# Nanobody replacements against a DUF3224 protein

The target is the DUF3224 domain-containing protein from Jaapia argillacea MUCL 33604: MPSIYTSTVMNKWDEDQTIEDTPRVTPAHAIFDLPEVKGKTATELIMSHLPDGNAAYVYAETITAEDFDGKKGSFIVQGSGIWDGKEHKATGTFEVVEGSGTGELKGIKGKGFSENTPKHGYRFEVTF

The starting nanobody is: EVQLVESGGGLVQAGGSLRLSCVASGIIIKDHLLAWYRQPPGNERDWVATIFVRNKNYADSVKGRFTVSRDNAKNTLYLQMNSLEPEDTATYYCWDYFTDIWGQGTLVTVSS

Structure prediction before any mutation:
Amino acid sequence: MPSIYTSTVMNKWDEDQTIEDTPRVTPAHAIFDLPEVKGKTATELIMSHLPDGNAAYVYAETITAEDFDGKKGSFIVQGSGIWDGKEHKATGTFEVVEGSGTGELKGIKGKGFSENTPKHGYRFEVTF
Amino acid sequence: EVQLVESGGGLVQAGGSLRLSCVASGIIIKDHLLAWYRQPPGNERDWVATIFVRNKNYADSVKGRFTVSRDNAKNTLYLQMNSLEPEDTATYYCWDYFTDIWGQGTLVTVSS
Repeated sequence: MPSIYTSTVMNKWDEDQTIEDTPRVTPAHAIFDLPEVKGKTATELIMSHLPDGNAAYVYAETITAEDFDGKKGSFIVQGSGIWDGKEHKATGTFEVVEGSGTGELKGIKGKGFSENTPKHGYRFEVTF
Repeated sequence: EVQLVESGGGLVQAGGSLRLSCVASGIIIKDHLLAWYRQPPGNERDWVATIFVRNKNYADSVKGRFTVSRDNAKNTLYLQMNSLEPEDTATYYCWDYFTDIWGQGTLVTVSS
């Protein structure tokens, strides 16, 4: 079954700056551009920052795409990951929220991964 | 179109201080993850410090001596280096995680 890949390109990151201590929990709002699917995200994260510069996070995000394997529409994923503060790498997994697909992406379900090869991006393993 | 230009390197005696600058163009650094790396002569490039929003992180070898900061109005990243040691001799580079763009580097030489 073919997998779909897109790099992620930071468009916006807006994290709560009123909490400075570590360890800390901070909400963040982000937008990533997804060039390979001609899309973008609207992402809500809860960041858990550790004193050593590493972090763990959970998130939910709407992905809107003009070309997701030739299909136009949107869907929601929920996931979690680890940020390695020394290697500057984010790795994690996410699942499609069943019932969230719109347009040509109706019925999308499955999972995906946050990867760093060749660059940070998402690899999707989904069905329609 | 994205460019990072370091400056402020030079020759300094051990125990001294320097401040490096990295001026960015083609990006607005406020929301970018930016880092300093250094490459000692004959060695690989080593991570030094990172700034992302309010989060700052340092390699163990520089904690307490180096401070990363930025000035959003000047679109400039800084590295304040205090209590310099000969082992800090290296070419220092700034790097933007999201664009994967590096500066050309600025040489710091710490004499004993």

Numbering is sequential along each chain and follows no antibody scheme. Every structure here is computed, and outcomes reflect predictions about the interface rather than binding measurements.

At the starting site, binder Tyr37, Trp47, Thr50, Trp95 and Tyr97 surround target His88. Other binder side chains cover the target's Met10, Trp13 and Trp83, while CDR2 reaches a polar patch of target Gln17, Glu20 and Arg24. Each mutant is made from and compared with the incumbent, the best design so far.

## CDR2 at the polar patch

Changing Arg54 to Lys in CDR2 is expected to leave affinity about the same. Both side chains form a salt bridge with target Glu20 and a hydrogen bond to the backbone of target Gln17, so either cation seems to serve. Arg54 stays.

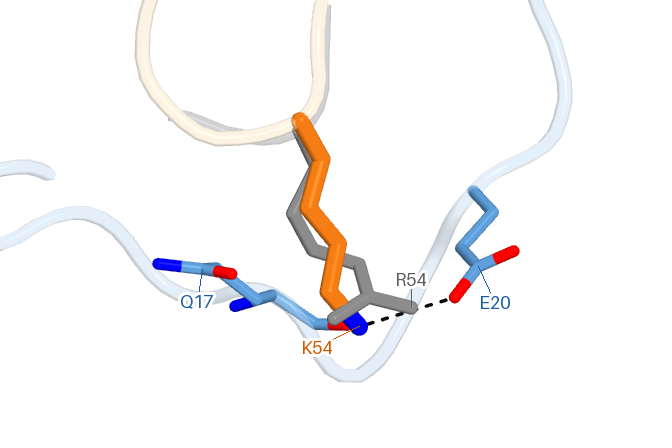
Arg54 to Lys beside target Gln17 and Glu20, with the old side chain gray, the new one orange and target residues blue. Only one of the repeated predictions is pictured each time, with dashes for its possible hydrogen bonds; only those that persist from model to model count as bonds in the text.

Together, Arg54 to Ile and Asn55 to Asp are predicted to stabilize the complex. Ile54 gives up the salt bridge and hydrogen bond but lies against target Gln17, Glu20 and now Arg24. Asp55 turns a hydrogen bond with that arginine into a salt bridge. Removing a positive charge and adding a negative one plausibly suits Arg24, though neither replacement can be credited alone. This mutant becomes the incumbent.

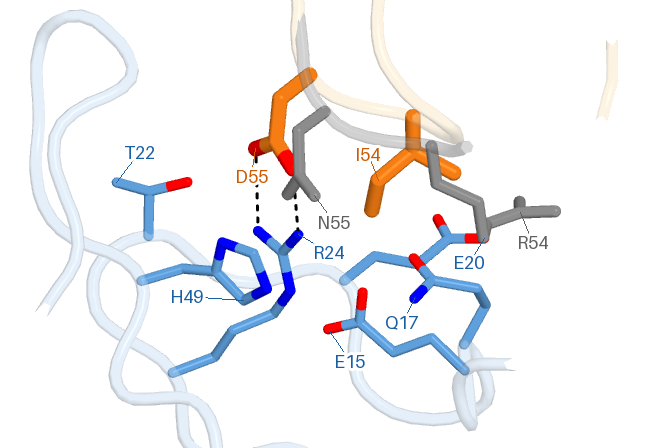
Arg54 to Ile and Asn55 to Asp, near target Gln17, Glu20 and Arg24.

## CDR3 at target Met10

Phe98 to Asn, in CDR3, is expected to enhance affinity greatly. The phenylalanine rests on target Met10 and Phe32; asparagine leaves Phe32 but stays against Met10 and hydrogen-bonds to its backbone. A small amide may suit this strand better than a ring that offers no such bond. Among other shifts, binder Phe52 reaches Met10, and binder Asp31 bonds to the backbone of target Trp13. Asn98 is carried forward.

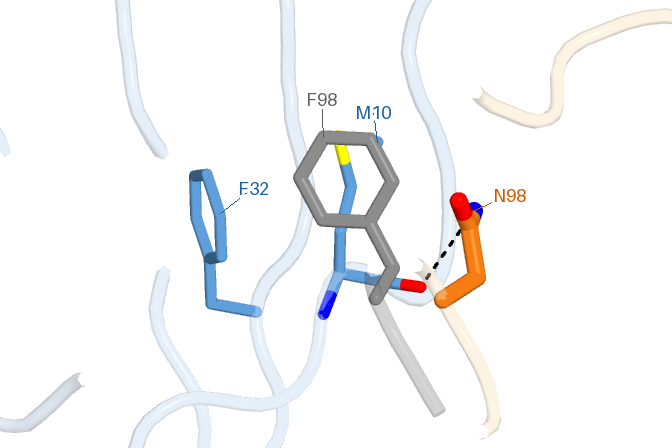
Phe98 to Asn, with target Met10 and Phe32.

## The loops at target Gln17, Trp83 and Met10

With Val53 to Ala in CDR2, predicted stability hardly moves. Alanine still touches target Gln17, suggesting that valine's extra methyl groups add little. The incumbent stands.

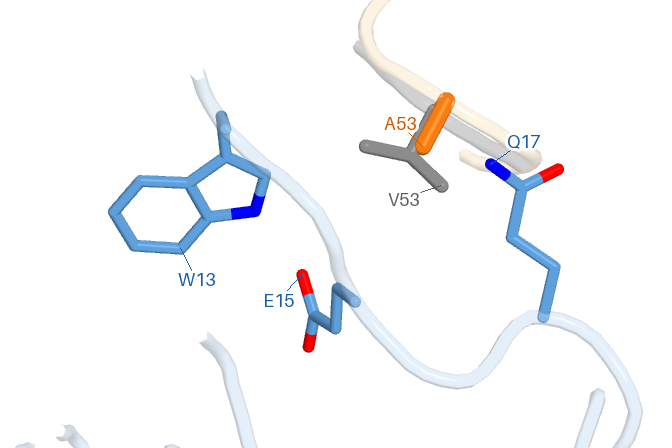
Val53 to Ala, near target Trp13, Glu15 and Gln17.

Pairing Leu33 to Phe in CDR1 with Val53 to Asp is predicted to destabilize the complex severely. The original residues touch target Trp83 and Gln17, respectively, and the mutant cannot be placed reliably. The ring may crowd Trp83, or the aspartate may be repelled by nearby target Glu15. Neither is kept.

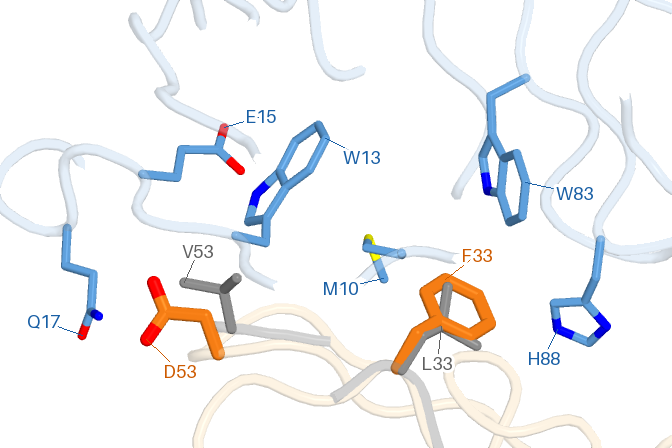
Leu33 to Phe and Val53 to Asp, overlaid on the incumbent's pose near target Trp83, Glu15 and Gln17.

A large reduction in affinity is expected from Tyr97 to Ala in CDR3. The tyrosine spans target Met10 and Trp83, and without it no dependable binding arrangement emerges. A methyl group is probably too small to cover this hydrophobic surface, and Tyr97 stays.

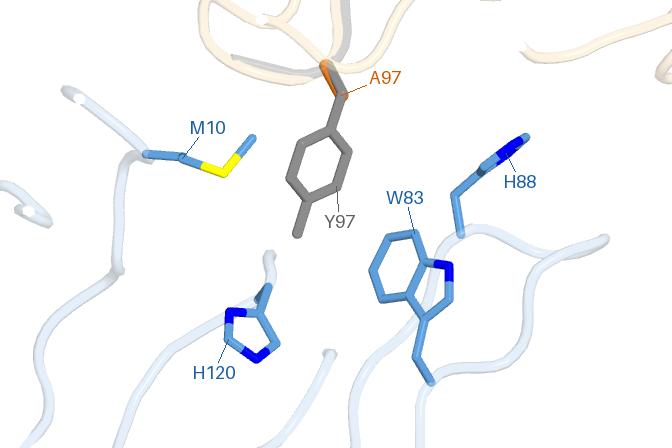
Tyr97 to Ala on the incumbent's pose, with target Met10, Trp83 and His88.

Ile54 to Leu with Tyr97 to Val, in CDR2 and CDR3, is expected to reduce affinity sharply. The mutant's position is too uncertain to show whether leucine keeps isoleucine's contacts with the polar patch. Given the alanine result, losing the Tyr97 ring is the likelier cause, but leucine may contribute. Both are dropped.

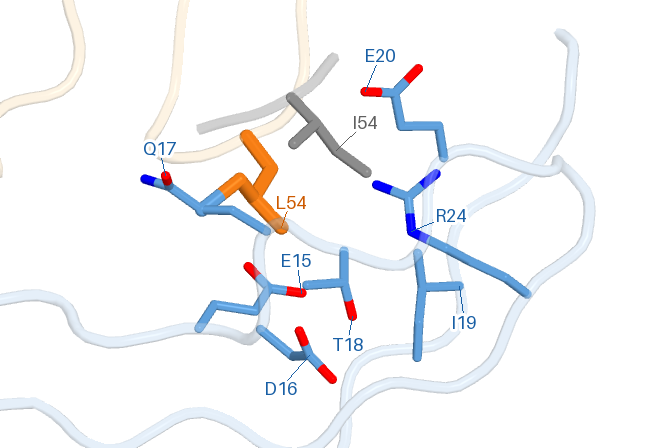
Ile54 to Leu, beside target Gln17, Glu20 and Arg24.

Combining Asp31 to Tyr in CDR1 with Asn98 to Leu in CDR3 is predicted to destabilize the complex greatly. The old side chains hydrogen-bond to the target backbone at Trp13 and Met10, respectively, which leucine's cannot do. With two replacements and no trustworthy model of the complex, the cause stays open. The incumbent is retained.

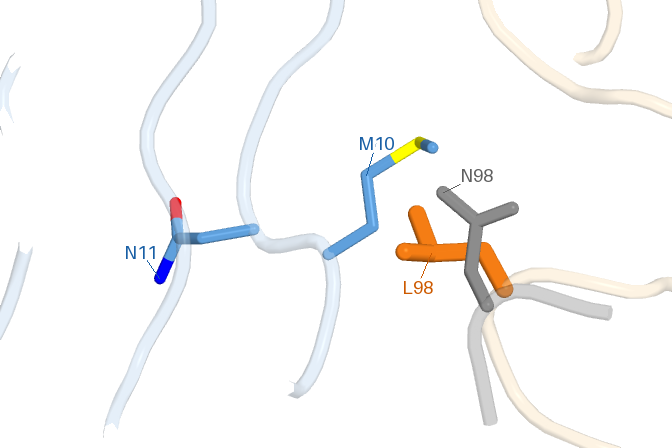
Asn98 to Leu, with target Met10 and Asn11.

## CDR2 and CDR1 at target Asp52, Trp13 and His88

Little change in affinity is expected from Val53 to Gly plus Asn57 to His, both in CDR2. The glycine all but loses contact with target Gln17. His57 lies against target Asp52 and Gly53 but lacks asparagine's bond to the latter's backbone. A new salt bridge from binder Lys63 to target Asp52 may offset these losses. The pair is not adopted.

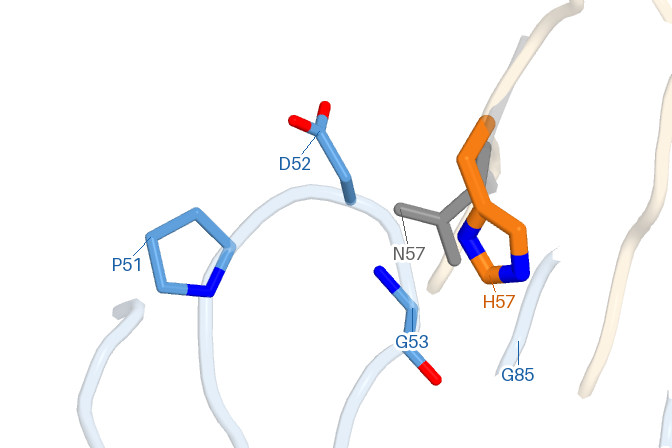
Asn57 to His, near target Asp52, Gly53 and Gly85.

Phe52 to Val, in CDR2, is predicted to destabilize the complex markedly. The ring covers target Met10 and Trp13, which a short, branched side chain probably cannot bridge. The mutant finds no convincing placement and is set aside.

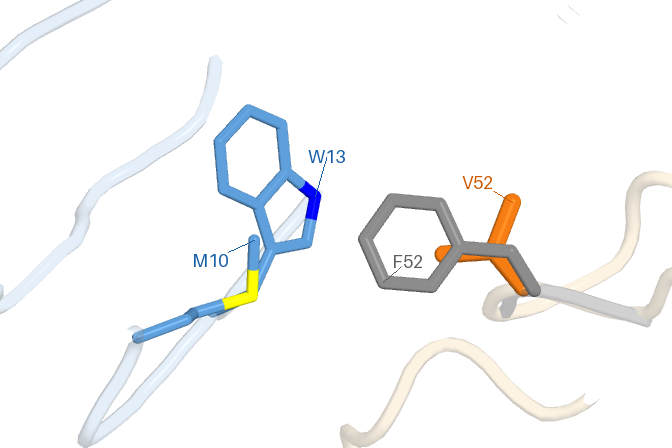
Phe52 to Val, with target Met10 and Trp13.

At the start of CDR2, Thr50 to Pro is expected to reduce affinity greatly. Threonine hydrogen-bonds to target His88, whereas proline makes no consistent contact. The nanobody shifts, with its Leu33 moving from target Trp83 to Met10. Either the missing hydroxyl or proline's constraint on the backbone could be responsible. Thr50 remains.

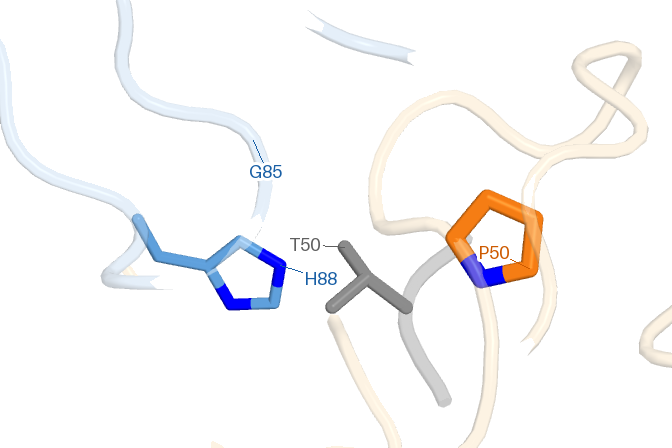
Thr50 to Pro, near target Gly85 and His88.

Asp31 to Asn in CDR1 is expected to reduce affinity. Asparagine only grazes target Trp13, where aspartate bonds to the backbone. Yet the Ala53 and Gly53 mutants lose that bond at no evident cost, so the contacts do not fully explain this result. Asp31 is kept.

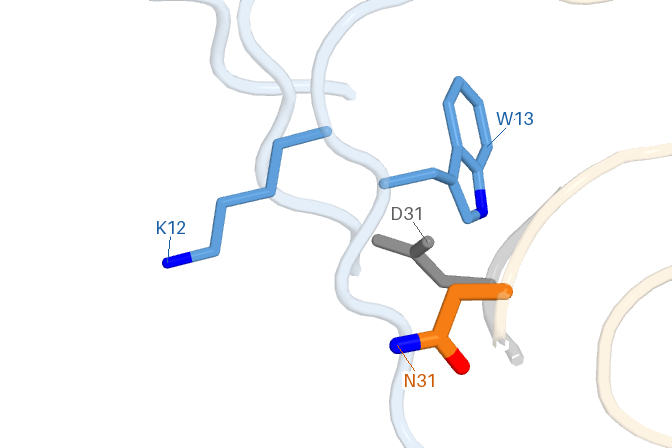
Asp31 to Asn, with target Lys12 and Trp13.

## CDR3 at target His88

Trp95 to Ser, in CDR3, is predicted to destabilize the complex severely. The indole sits against target His88, and serine probably leaves a gap there. No reliable docking remains, and the mutant is discarded.

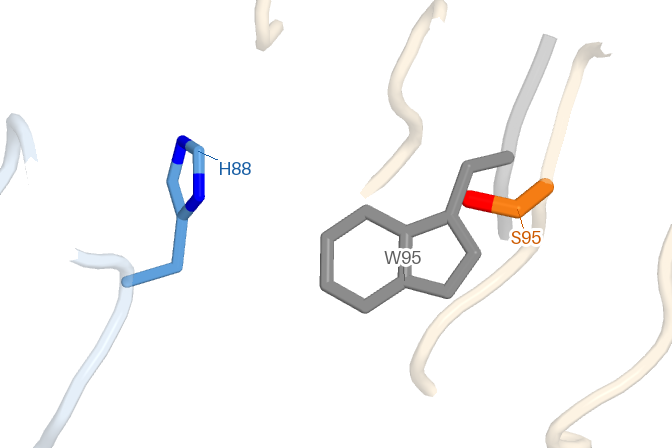
Trp95 to Ser, beside target His88.

Changing Trp95 to Phe is also expected to reduce affinity steeply. The nanobody again lacks a credible position. Aromatic character alone appears insufficient against target His88; the indole's size or shape may matter, and Trp95 stays.

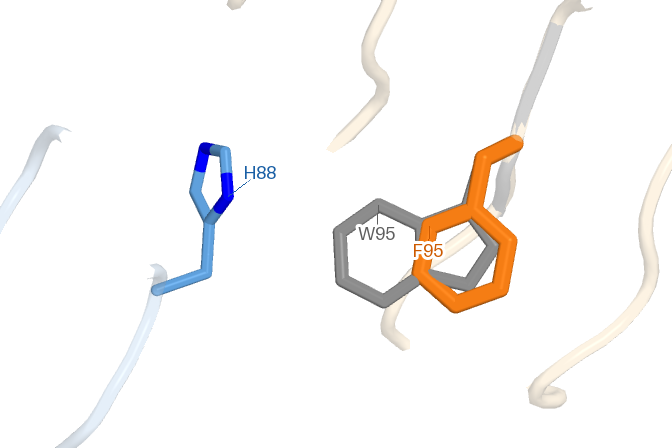
Trp95 to Phe, overlaid on the incumbent's pose beside target His88.

## CDR2 at target Trp13 and Gln17

For Phe52 to Met, the prediction is a strongly destabilized complex. Methionine still touches target Met10 and Trp13, so the local contacts do not explain the loss, although a flat ring may fit more snugly. Elsewhere, binder Ile54 leaves target Arg24, and binder Asp31 and Asn57 lose bonds to the target backbone. The incumbent holds.

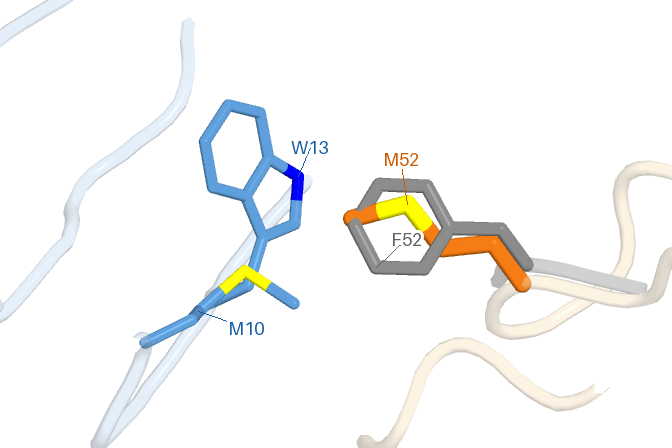
Phe52 to Met, with target Met10 and Trp13.

Phe52 to Tyr, joined by Tyr97 to Gly in CDR3, is expected to reduce affinity greatly. Both original rings touch target Met10, and the mutant has no well-defined placement. Because shortening Tyr97 to alanine is already very costly, this says little about tyrosine at 52. Neither replacement is kept.

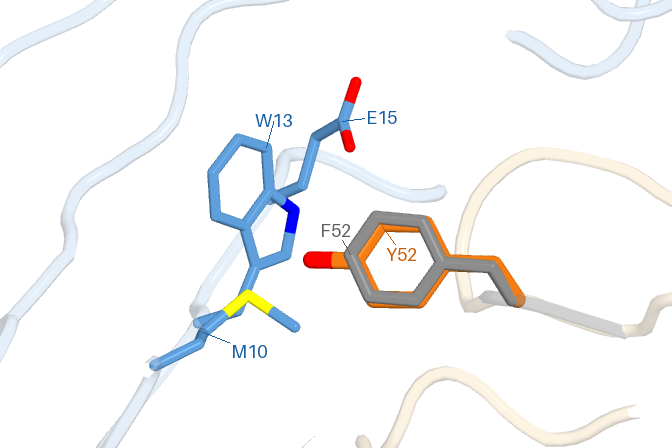
Phe52 to Tyr on the incumbent's pose, near target Met10, Trp13 and Glu15.

Val53 to Thr is predicted to stabilize the complex. Threonine lies against target Gln17 as valine does, with no hydrogen bond of its own to the target. Binder Asn57 trades its bond to target Gly53 for bonds to the backbones of target Asp52 and Gly85, while binder Asp31 loses its bond to target Trp13. The benefit may therefore be indirect, arising from how CDR2 settles. This mutant becomes the incumbent.

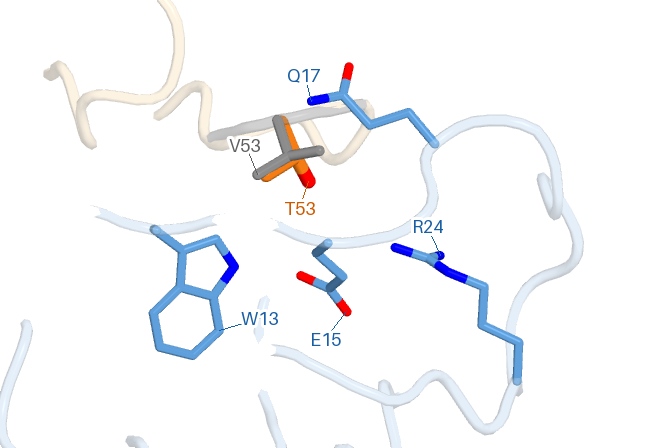
Val53 to Thr, near target Trp13, Gln17 and Arg24.

## The whole interface

The best design carries Val53 to Thr, Arg54 to Ile, Asn55 to Asp and Phe98 to Asn. Its interface is modelled with confidence, and the combination is expected to enhance affinity greatly over the start.

Its sequence is: EVQLVESGGGLVQAGGSLRLSCVASGIIIKDHLLAWYRQPPGNERDWVATIFTIDKNYADSVKGRFTVSRDNAKNTLYLQMNSLEPEDTATYYCWDYNTDIWGQGTLVTVSS

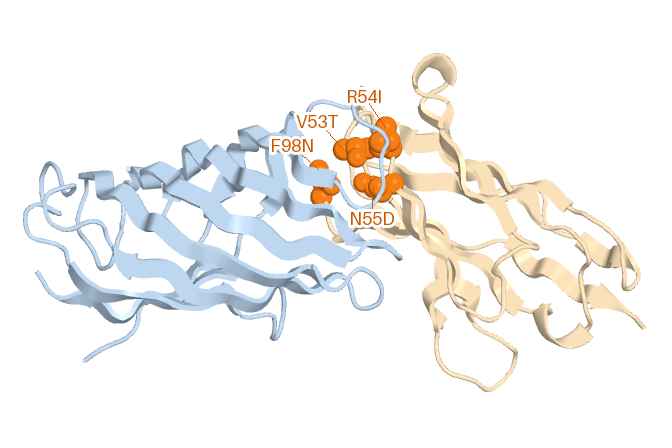
The final complex, with the target pale blue, the binder pale orange and side chains that differ from the start as orange spheres.

The predictions favor a binder with an aromatic core: Phe52 on target Met10 and Trp13, Tyr97 on target Met10 and Trp83, and Trp95 on target His88. Binder Thr50 and Tyr37 hydrogen-bond to that histidine, though Tyr37's importance is untested.

Around this core, they favor small polar side chains on the binder: Asn98 for the target's Met10 backbone, and Asp31 and Thr53 beside target Gln17. The pair Ile54 and Asp55 offers a nonpolar surface and a negative charge to target Arg24. Position 53 tolerates a smaller side chain, but the predictions argue against shrinking or removing the core rings, placing proline at 50, or exchanging Asp31 for its amide.